Fitting a nanobody to a bacterial nucleotidyl transferase domain

A surface that mixes charged groups, exposed backbone and hydrophobic side chains poses a chemical problem: a binder must cover the nonpolar parts while compensating any polar group that it strips of water. The site studied here, on a bacterial polymerase nucleotidyl transferase domain-containing protein, was such a surface. Nothing was tested in an assay, and all structures and effects on binding were a model's predictions.

Target sequence: MVDESIVTVVRQYLQTLVERGIPVRYGVIFGSQASGHPNTWSDIDLLVVSPRFDYERRREDVNLLWHIAARTDSRIEPIAVGQRQFEEDDSSAIIEIARREGQKIPLAD

Starting nanobody (VHH) sequence: EVQLVESGGGLVQPGRSLTLSCAASGFTGEPKSEGWYRQAPGKQRELVAAIINDRPYYADSVKGRFTISRDNAKNSIYLQMNSLRPEDTALYYCARGYVSRREGNEEYWGQGTQVTVSS

Co-folded model of the target and the binder:
């Protein structure tokens, strides 16, 4: 289970992205925050799942993901992932493990 | 020039062991993921084992029989395969995943090494 303070900051981050024009469906926290014993310096590994990323991965979108991460919580390491990609990709260990063991973070409570 | 080179495949009898090696060269920075995939003829490629943030993950079909490990000094990962079965027959690929600000996520693949388990 991911710590509630991490979930809160991630939800804030995703909401900010939506306000800035990225149609985020949900986030997926994976890695040490999701499955291990994170330390104080552990990154927040986060898939940002959006149908936009199935069609086109613009540099401006990726730059915005990292810009907002730096302004929200610099531990956040965002990865842009398509919604269909998250559901079906069989060629990325990161995506497969996040699908299997990650914690999905919806935008709304 | 980045490169992943697999070695250690071969023909073995069921129940025997093999160790696969994957040497990486030319990469800068730490990978987010390192791992092994396999693909048998006519089947989809499947993840066998991976290391993400120093934590190993395994496909259910290989848990308890296969072990992934890393030697940072040699910039290499290994797959120890014990109790091999005919259904482990496949082309085994080494892969690295990177996450960066400029590129997003990138996957790099080796050429593959054949493992054949047969009587």
């Amino acid at each position: 289970m991911v710590d509630e303070s991490i979930v809160t900051v991630v939800r804030q981050y995703l909401q900010t992205l939506v306000e800035r024009g990225i149609p985020v469906r949900y986030g997926v926290i994976f890695g040490s925050q999701a499955s291990g014993h994170p330390n104080t310096w552990s990154d927040i590994d986060l898939l940002v799942v959006s149908p936009r990323f199935d069609y086109e991965r613009r540099r401006e979108d990726v730059n915005l993901l990292w810009h907002i991460a730096a302004r929200t919580d610099s531990r956040i390491e965002p990865i842009a992932v398509g919604q269909r990609q998250f559901e079906e990709d069989d060629s990325s260990a990161i995506i497969e493990i996040a699908r299997r063991e990650g914690q999905k973070i919806p935008l709304a409570d | 020039e980045v490169q992943l080179v697999e070695s250690g495949g071969g023909l073995v009898q069921p129940g025997r062991s093999l160790t696969l090696s994957c040497a990486a060269s030319g990469f800068t920075g730490e990978p987010k993921s390192e791992g092994w995939y396999r693909q048998a003829p006519g089947k989809q490629r499947e993840l066998v084992a991976a290391i993400i943030n120093d934590r190993p993950y395994y496909a259910d079909s290989v848990k308890g029989r296969f072990t992934i490990s890393r030697d940072n000094a040699k910039n290499s990962i290994y797959l120890q395969m014990n109790s091999l079965r005919p259904e482990d027959t496949a082309l085994y690929y080494c892969a690295r995943g990177y996450v960066s600000r400029r590129e997003g996520n990138e996957e790099y693949w080796g050429q593959g090494t054949q493992v054949t388990v047969s009587s």

Residues were numbered sequentially along each chain, without an antibody numbering scheme. Each variant was made from, and compared with, the working design, meaning the best binder up to that point.

1. R55Y + G97E replaced Arg55 in CDR2, which rested against target Ser35, and Gly97 in CDR3, which had no stable partner. The modelled interface improved, and both substitutions were kept. Tyr55 made no lasting contact, whereas Glu97 hydrogen-bonded to target Ser92 and the backbone of Ala93 and Ile94; binder Glu107 lost its own bond to Ser92. A carboxylate suits the free amide groups at the start of a helix, a plausible source of the gain, although the substitutions were not separated.

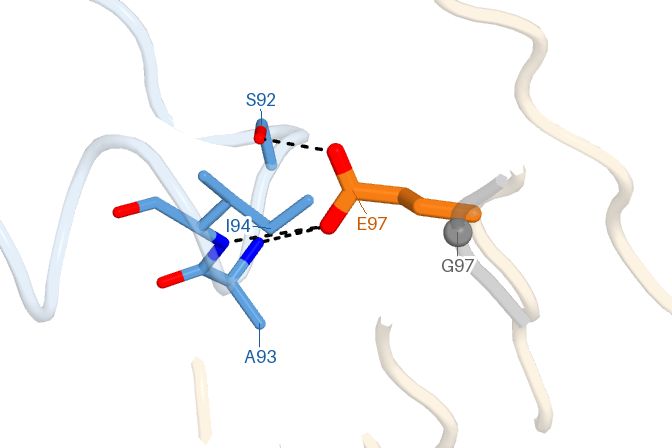
G97E beside target Ser92, Ala93 and Ile94, with the old side chain in gray, the new in orange and the target's residues in blue. Throughout, dashed lines are the polar contacts of just the one model drawn; the text counts only contacts that most of the models share.

2. Y55R + E107Q altered the unengaged Tyr55 and, in CDR3, Glu107, which grazed target Ser91 and Ser92. The variant was predicted to bind more tightly and became the working design. Arg55 hydrogen-bonded to target Ser35 and Gln107 to the backbone of target Ser91, while binder Leu47 left target Ile97. Either new bond could have contributed.

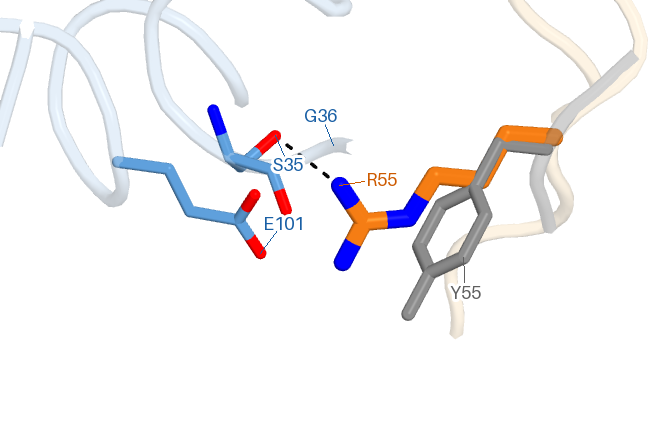
Y55R with target Ser35, Gly36 and Glu101.

3. A59Y + V99W enlarged Ala59 in CDR2, marginally in contact with target Arg100, and Val99 in CDR3, which lay against target Ile79. The modelled interface deteriorated. Tyr59 remained peripheral, while Trp99 spread over target Phe30, Glu77, Ile79 and Ile94. The indole may have crowded the charged Glu77, but the broader contact did not itself explain the loss.

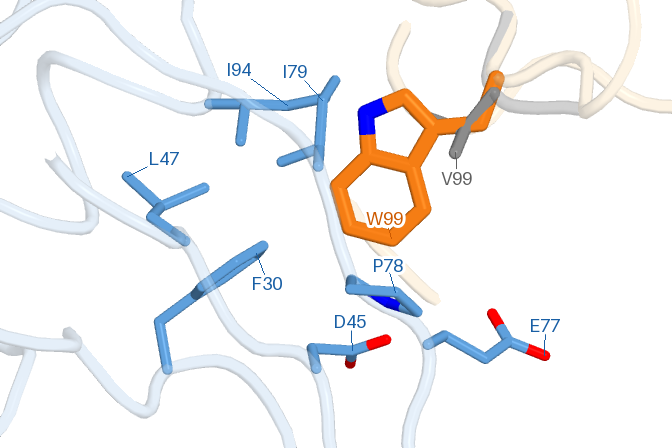
V99W among target Phe30, Glu77, Ile79 and Ile94.

4. R102Y + E103Y changed two CDR3 residues: Arg102 brushed target Arg59, and Glu103 formed a backbone hydrogen bond with target Arg57. Predicted binding was about the same, so the working design stood. Tyr102 stayed at the edge of Arg59 and Tyr103 found no steady partner, suggesting that this stretch offered aromatic rings little to cover.

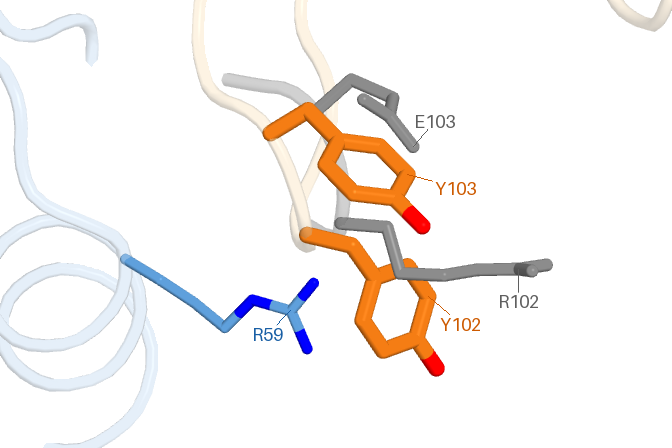
R102Y + E103Y near target Arg59.

5. S33M + Y57I replaced Ser33 in CDR1, which touched target Ile94, and Tyr57 in CDR2, which lay across target Ile97 and Glu101. The pair was predicted to diminish binding. Met33 reached target Ala93 and Ile94, but Ile57 retained only Ile97. Binder Ile52 also lost target Ile94, and binder Arg55 its bond to Ser35. Either crowding by methionine or the shorter reach of isoleucine might have been responsible.

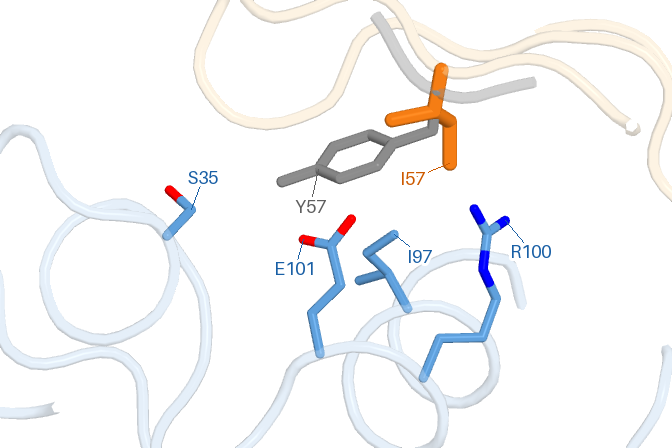
Y57I with target Ser35, Ile97, Arg100 and Glu101.

6. A50L lengthened a CDR2 alanine that only skimmed target Ala93. The modelled interface deteriorated sharply. Leu50 met target Ala93 and Ile97, but binder Ser33, Tyr37 and Leu47 lost their packing against target Ile94, Ser91 and Ala93, respectively. The larger side chain probably acted as a wedge between closely fitted surfaces.

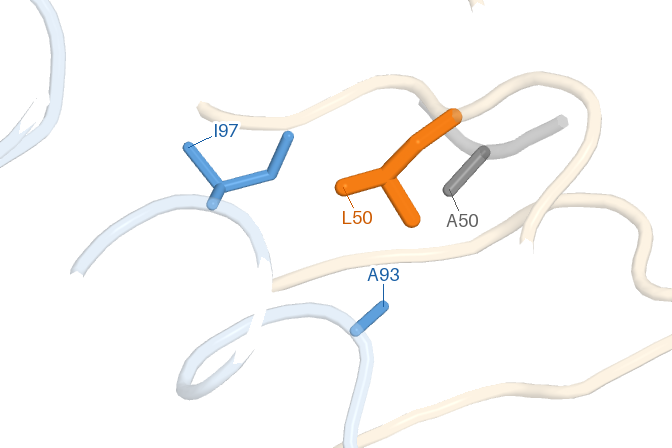
A50L facing target Ala93 and Ile97.

7. E97V + V99Y exchanged Glu97, bonded to target Ser92 and the adjoining helix backbone, and Val99, seated on target Ile79. This variant was predicted to bind far more weakly. Val97 kept only a packing contact with target Ile94, and Tyr99 still lay on Ile79. The missing hydrogen bonds were the likeliest cause, although bulk at binder position 99 may have added to the cost.

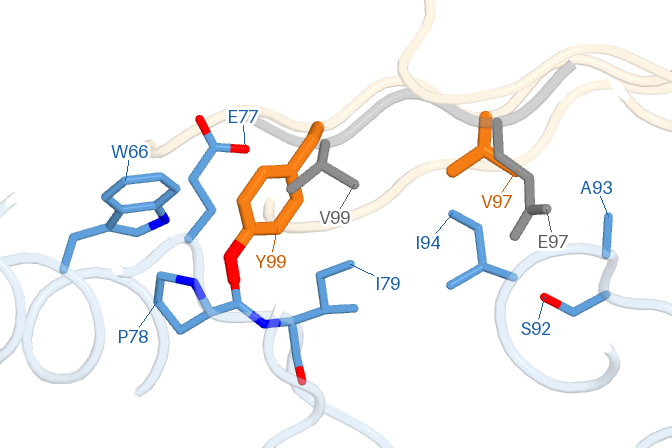
E97V + V99Y with target Trp66, Ile79, Ser92, Ala93 and Ile94.

8. Y58M + E103S replaced Tyr58 in CDR2 and Glu103 in CDR3, which made backbone hydrogen bonds with target Arg100 and Arg57, respectively. The prediction hardly moved, and neither substitution was retained. Met58 only grazed Arg100 and Ser103 had no regular partner, so the two bonds apparently contributed little.

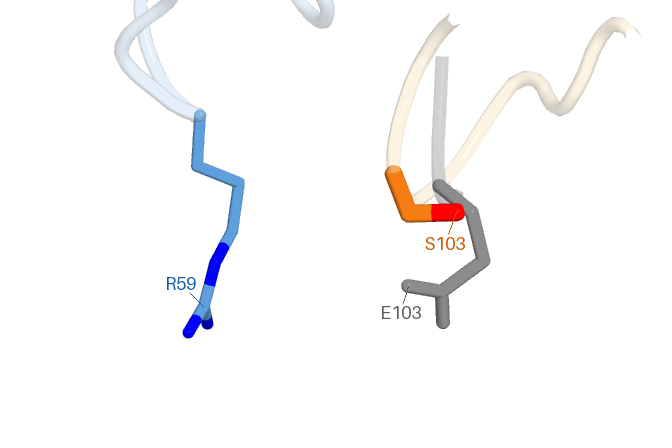
E103S near target Arg59.

9. K32H + R55Q altered Lys32 in CDR1, which formed salt bridges with target Asp45 and Glu77 and touched Ile94, and Arg55, bonded to target Ser35. Together they were predicted to diminish binding. His32 scarcely reached Glu77 and Ile94, and Gln55 disengaged, although binder Glu103 gained a salt bridge to target Arg59. Short and mostly neutral, histidine probably served the acidic pair poorly, but its effect was not isolated.

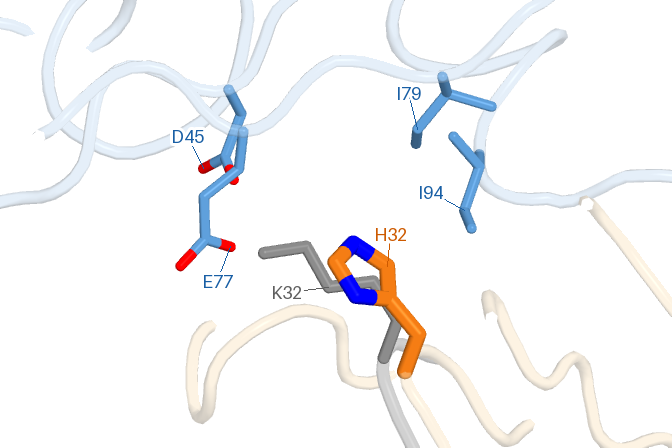
K32H with target Asp45, Glu77, Ile79 and Ile94.

10. S33G + E97F changed two binder residues that touched target Ile94, with Glu97 also hydrogen-bonding along target residues 92 to 94. The modelled interface deteriorated greatly. Gly33 lost contact and Phe97 merely leaned on Ile94, while binder Val99 gained target Trp66. Nonpolar contact seemingly could not replace the glutamate's bonds, though the glycine may also have mattered.

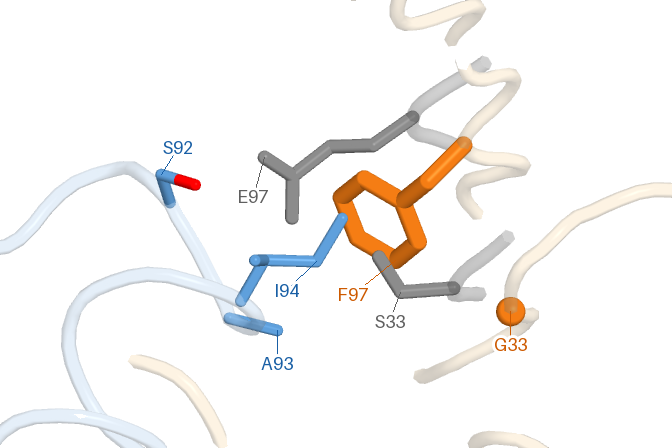
S33G + E97F beside target Ser92, Ala93 and Ile94.

11. E103L replaced the CDR3 glutamate that shared a backbone hydrogen bond with target Arg57. Predicted binding was essentially unchanged, and the glutamate stayed. Leu103 made only glancing contact with target Arg59 and Val62. As with tyrosine and serine, the result suggested a tolerant position at the rim.

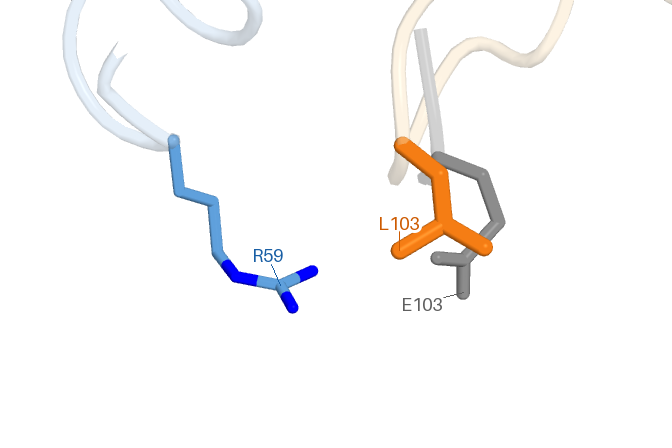
E103L near target Arg59.

12. I52L + S100F altered Ile52 in CDR2, nestled against target Ala93, Ile94 and Ile97, and Ser100 in CDR3, just within reach of target Trp66. The modelled interface was no better or worse overall, and the pair was set aside. Leu52 contacted target Phe30 and Ile97, Phe100 skimmed target Val62 and Trp66, and binder Ser33 left Ile94. One set of hydrophobic contacts appeared to have been traded for a comparable one.

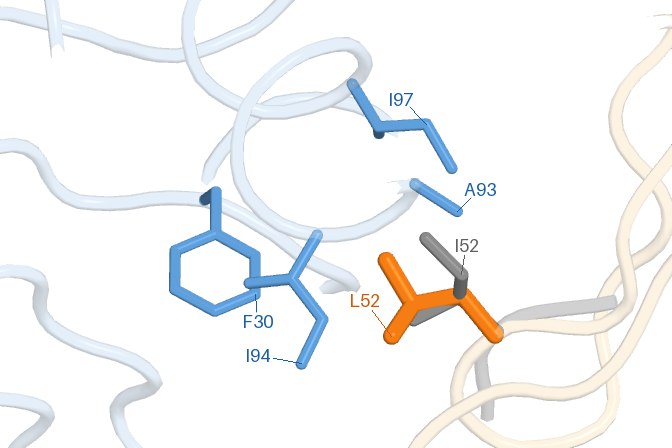
I52L among target Phe30, Ala93, Ile94 and Ile97.

13. E97Y changed only the glutamate that bonded to target Ser92 and the backbone of Ala93 and Ile94. The variant was predicted to bind much more weakly. Tyr97 lay against target Ile79 and Ile94, and binder Tyr37 gained contact with Ser92, but the glutamate's hydrogen bonds were gone. This single substitution tied a large loss to position 97 and, with the valine and phenylalanine variants, implied that the helix end needed well-placed acceptors more than nonpolar cover.

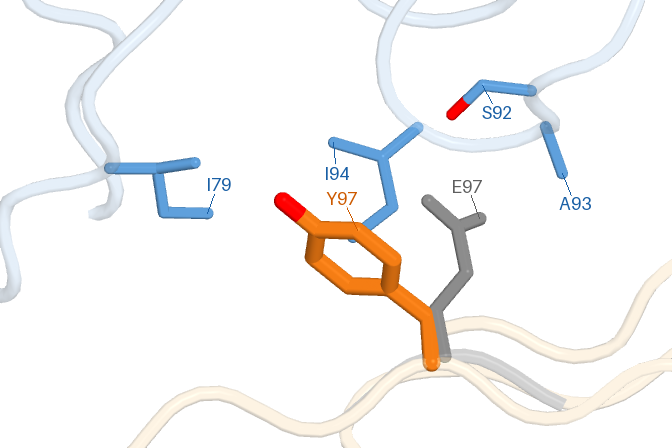
E97Y with target Ile79, Ser92, Ala93 and Ile94.

14. N105L replaced a CDR3 asparagine that rested on target Ile79. The substitution was predicted to boost binding and entered the working design. Leu105 kept the same partner, and binder Glu103 gained a salt bridge with target Arg59. Leucine probably matched the nonpolar Ile79 better than an amide, which is costly to remove from water.

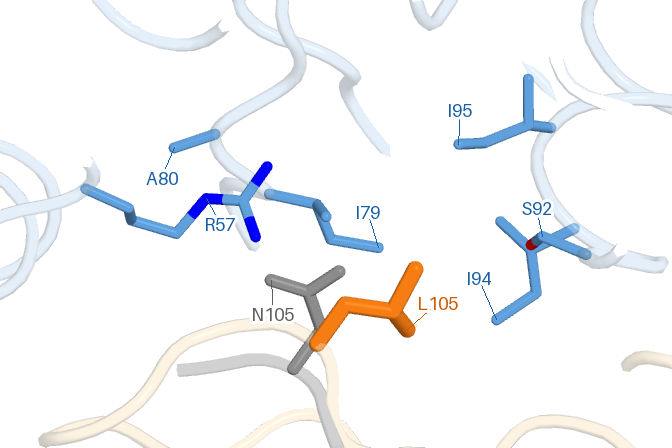
N105L with target Arg57, Ile79, Ser92, Ile94 and Ile95.

15. A50R + L105Q exchanged Ala50, in light contact with target Ala93, and Leu105, on target Ile79. The modelled interface deteriorated severely. Arg50 pressed on Ala93, and Gln105 kept Ile79 while bonding to target Ser92. Binder Tyr37 gave up its bond to the target Ser91 backbone for new contacts with Ala93 and Glu96, and binder Ile52 lost Ala93. The rearrangement again suggested crowding at position 50, although renewed polarity at 105 may have shared the blame.

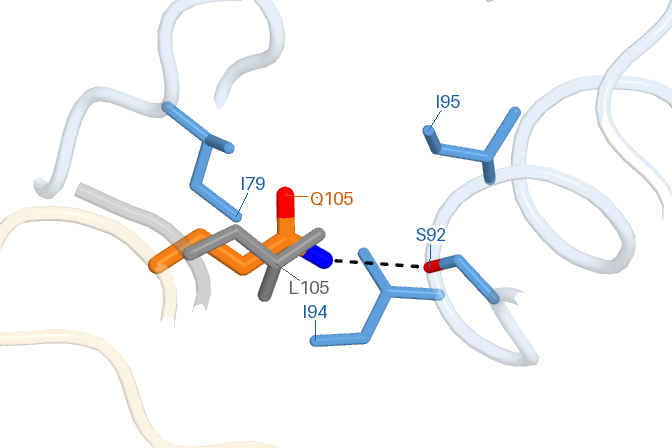
L105Q with target Ile79, Ser92, Ile94 and Ile95.

16. Y57W enlarged the CDR2 ring that lay over target Ile97 and Glu101. Little changed in predicted binding, so tyrosine remained. Trp57 covered Ile97 and hydrogen-bonded to Glu101; binder Leu47 and Leu105 gained target Ile97 and Ile95, respectively, while binder Ile52 lost Ala93. Either aromatic residue seemed able to span this part of the helix.

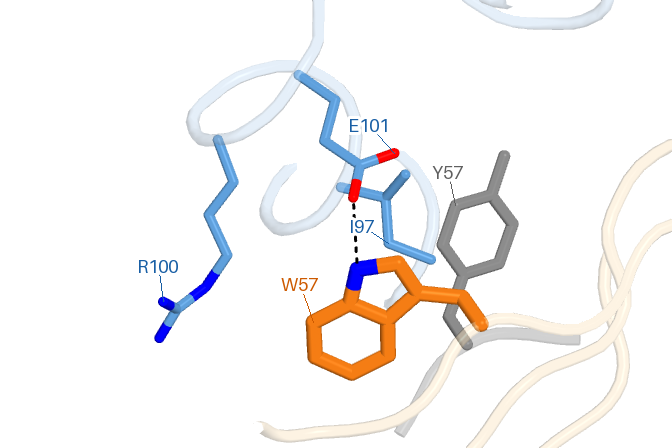
Y57W beside target Ile97, Arg100 and Glu101.

17. I52L + R102Y replaced Ile52, in contact with target Ala93, Ile94 and Ile97, and Arg102, at the fringe of target Arg59, Val62 and Asn63. The variant was predicted to bind about equally well and was not adopted. Leu52 again settled on target Phe30 and Ile97, and Tyr102 only brushed Arg59 and Val62, consistent with some latitude at both positions.

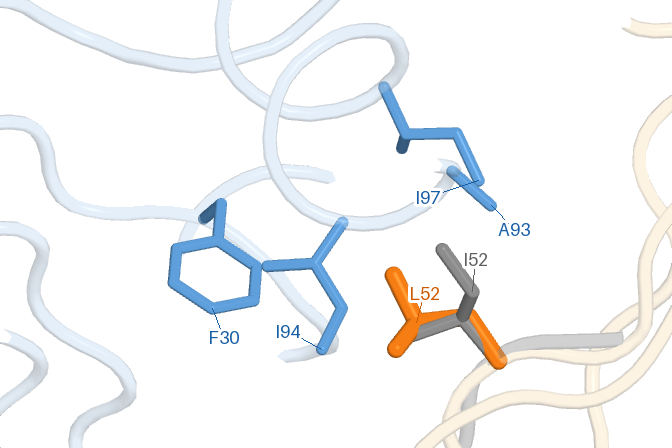
I52L with target Phe30, Ala93, Ile94 and Ile97.

The best design overall was variant 14, which carried G97E + N105L + E107Q, position 55 having returned to arginine. Its interface was modelled with confidence, and it was predicted to bind far more tightly than the starting nanobody.

Final sequence: EVQLVESGGGLVQPGRSLTLSCAASGFTGEPKSEGWYRQAPGKQRELVAAIINDRPYYADSVKGRFTISRDNAKNSIYLQMNSLRPEDTALYYCAREYVSRREGLEQYWGQGTQVTVSS

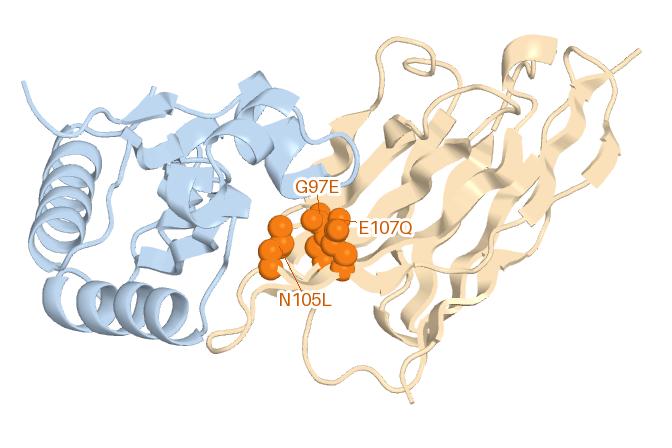
The final complex, with the target in pale blue, the binder in pale orange and the side chains that differ from the start as orange spheres.

Above all, the predictions favored glutamate at binder position 97, bonded to target Ser92 and the backbone of Ala93 and Ile94. They also favored leucine at 105 against target Ile79, and a small residue at 50, opposite target Ala93. Paired substitutions gave less direct support to lysine at 32 for target Asp45 and Glu77, a compact valine at 99, serine at 33, an aromatic ring at 57, and arginine at 55 together with glutamine at 107. Isoleucine or leucine served at 52, and the binder's framework residues Tyr37, Leu47 and Trp109 lined the interface but were never varied. Changes at binder positions 58, 100, 102 and 103 made little difference. The predictions weighed most heavily against bulk at 50 and hydrophobic or aromatic residues at 97, even where these added contacts.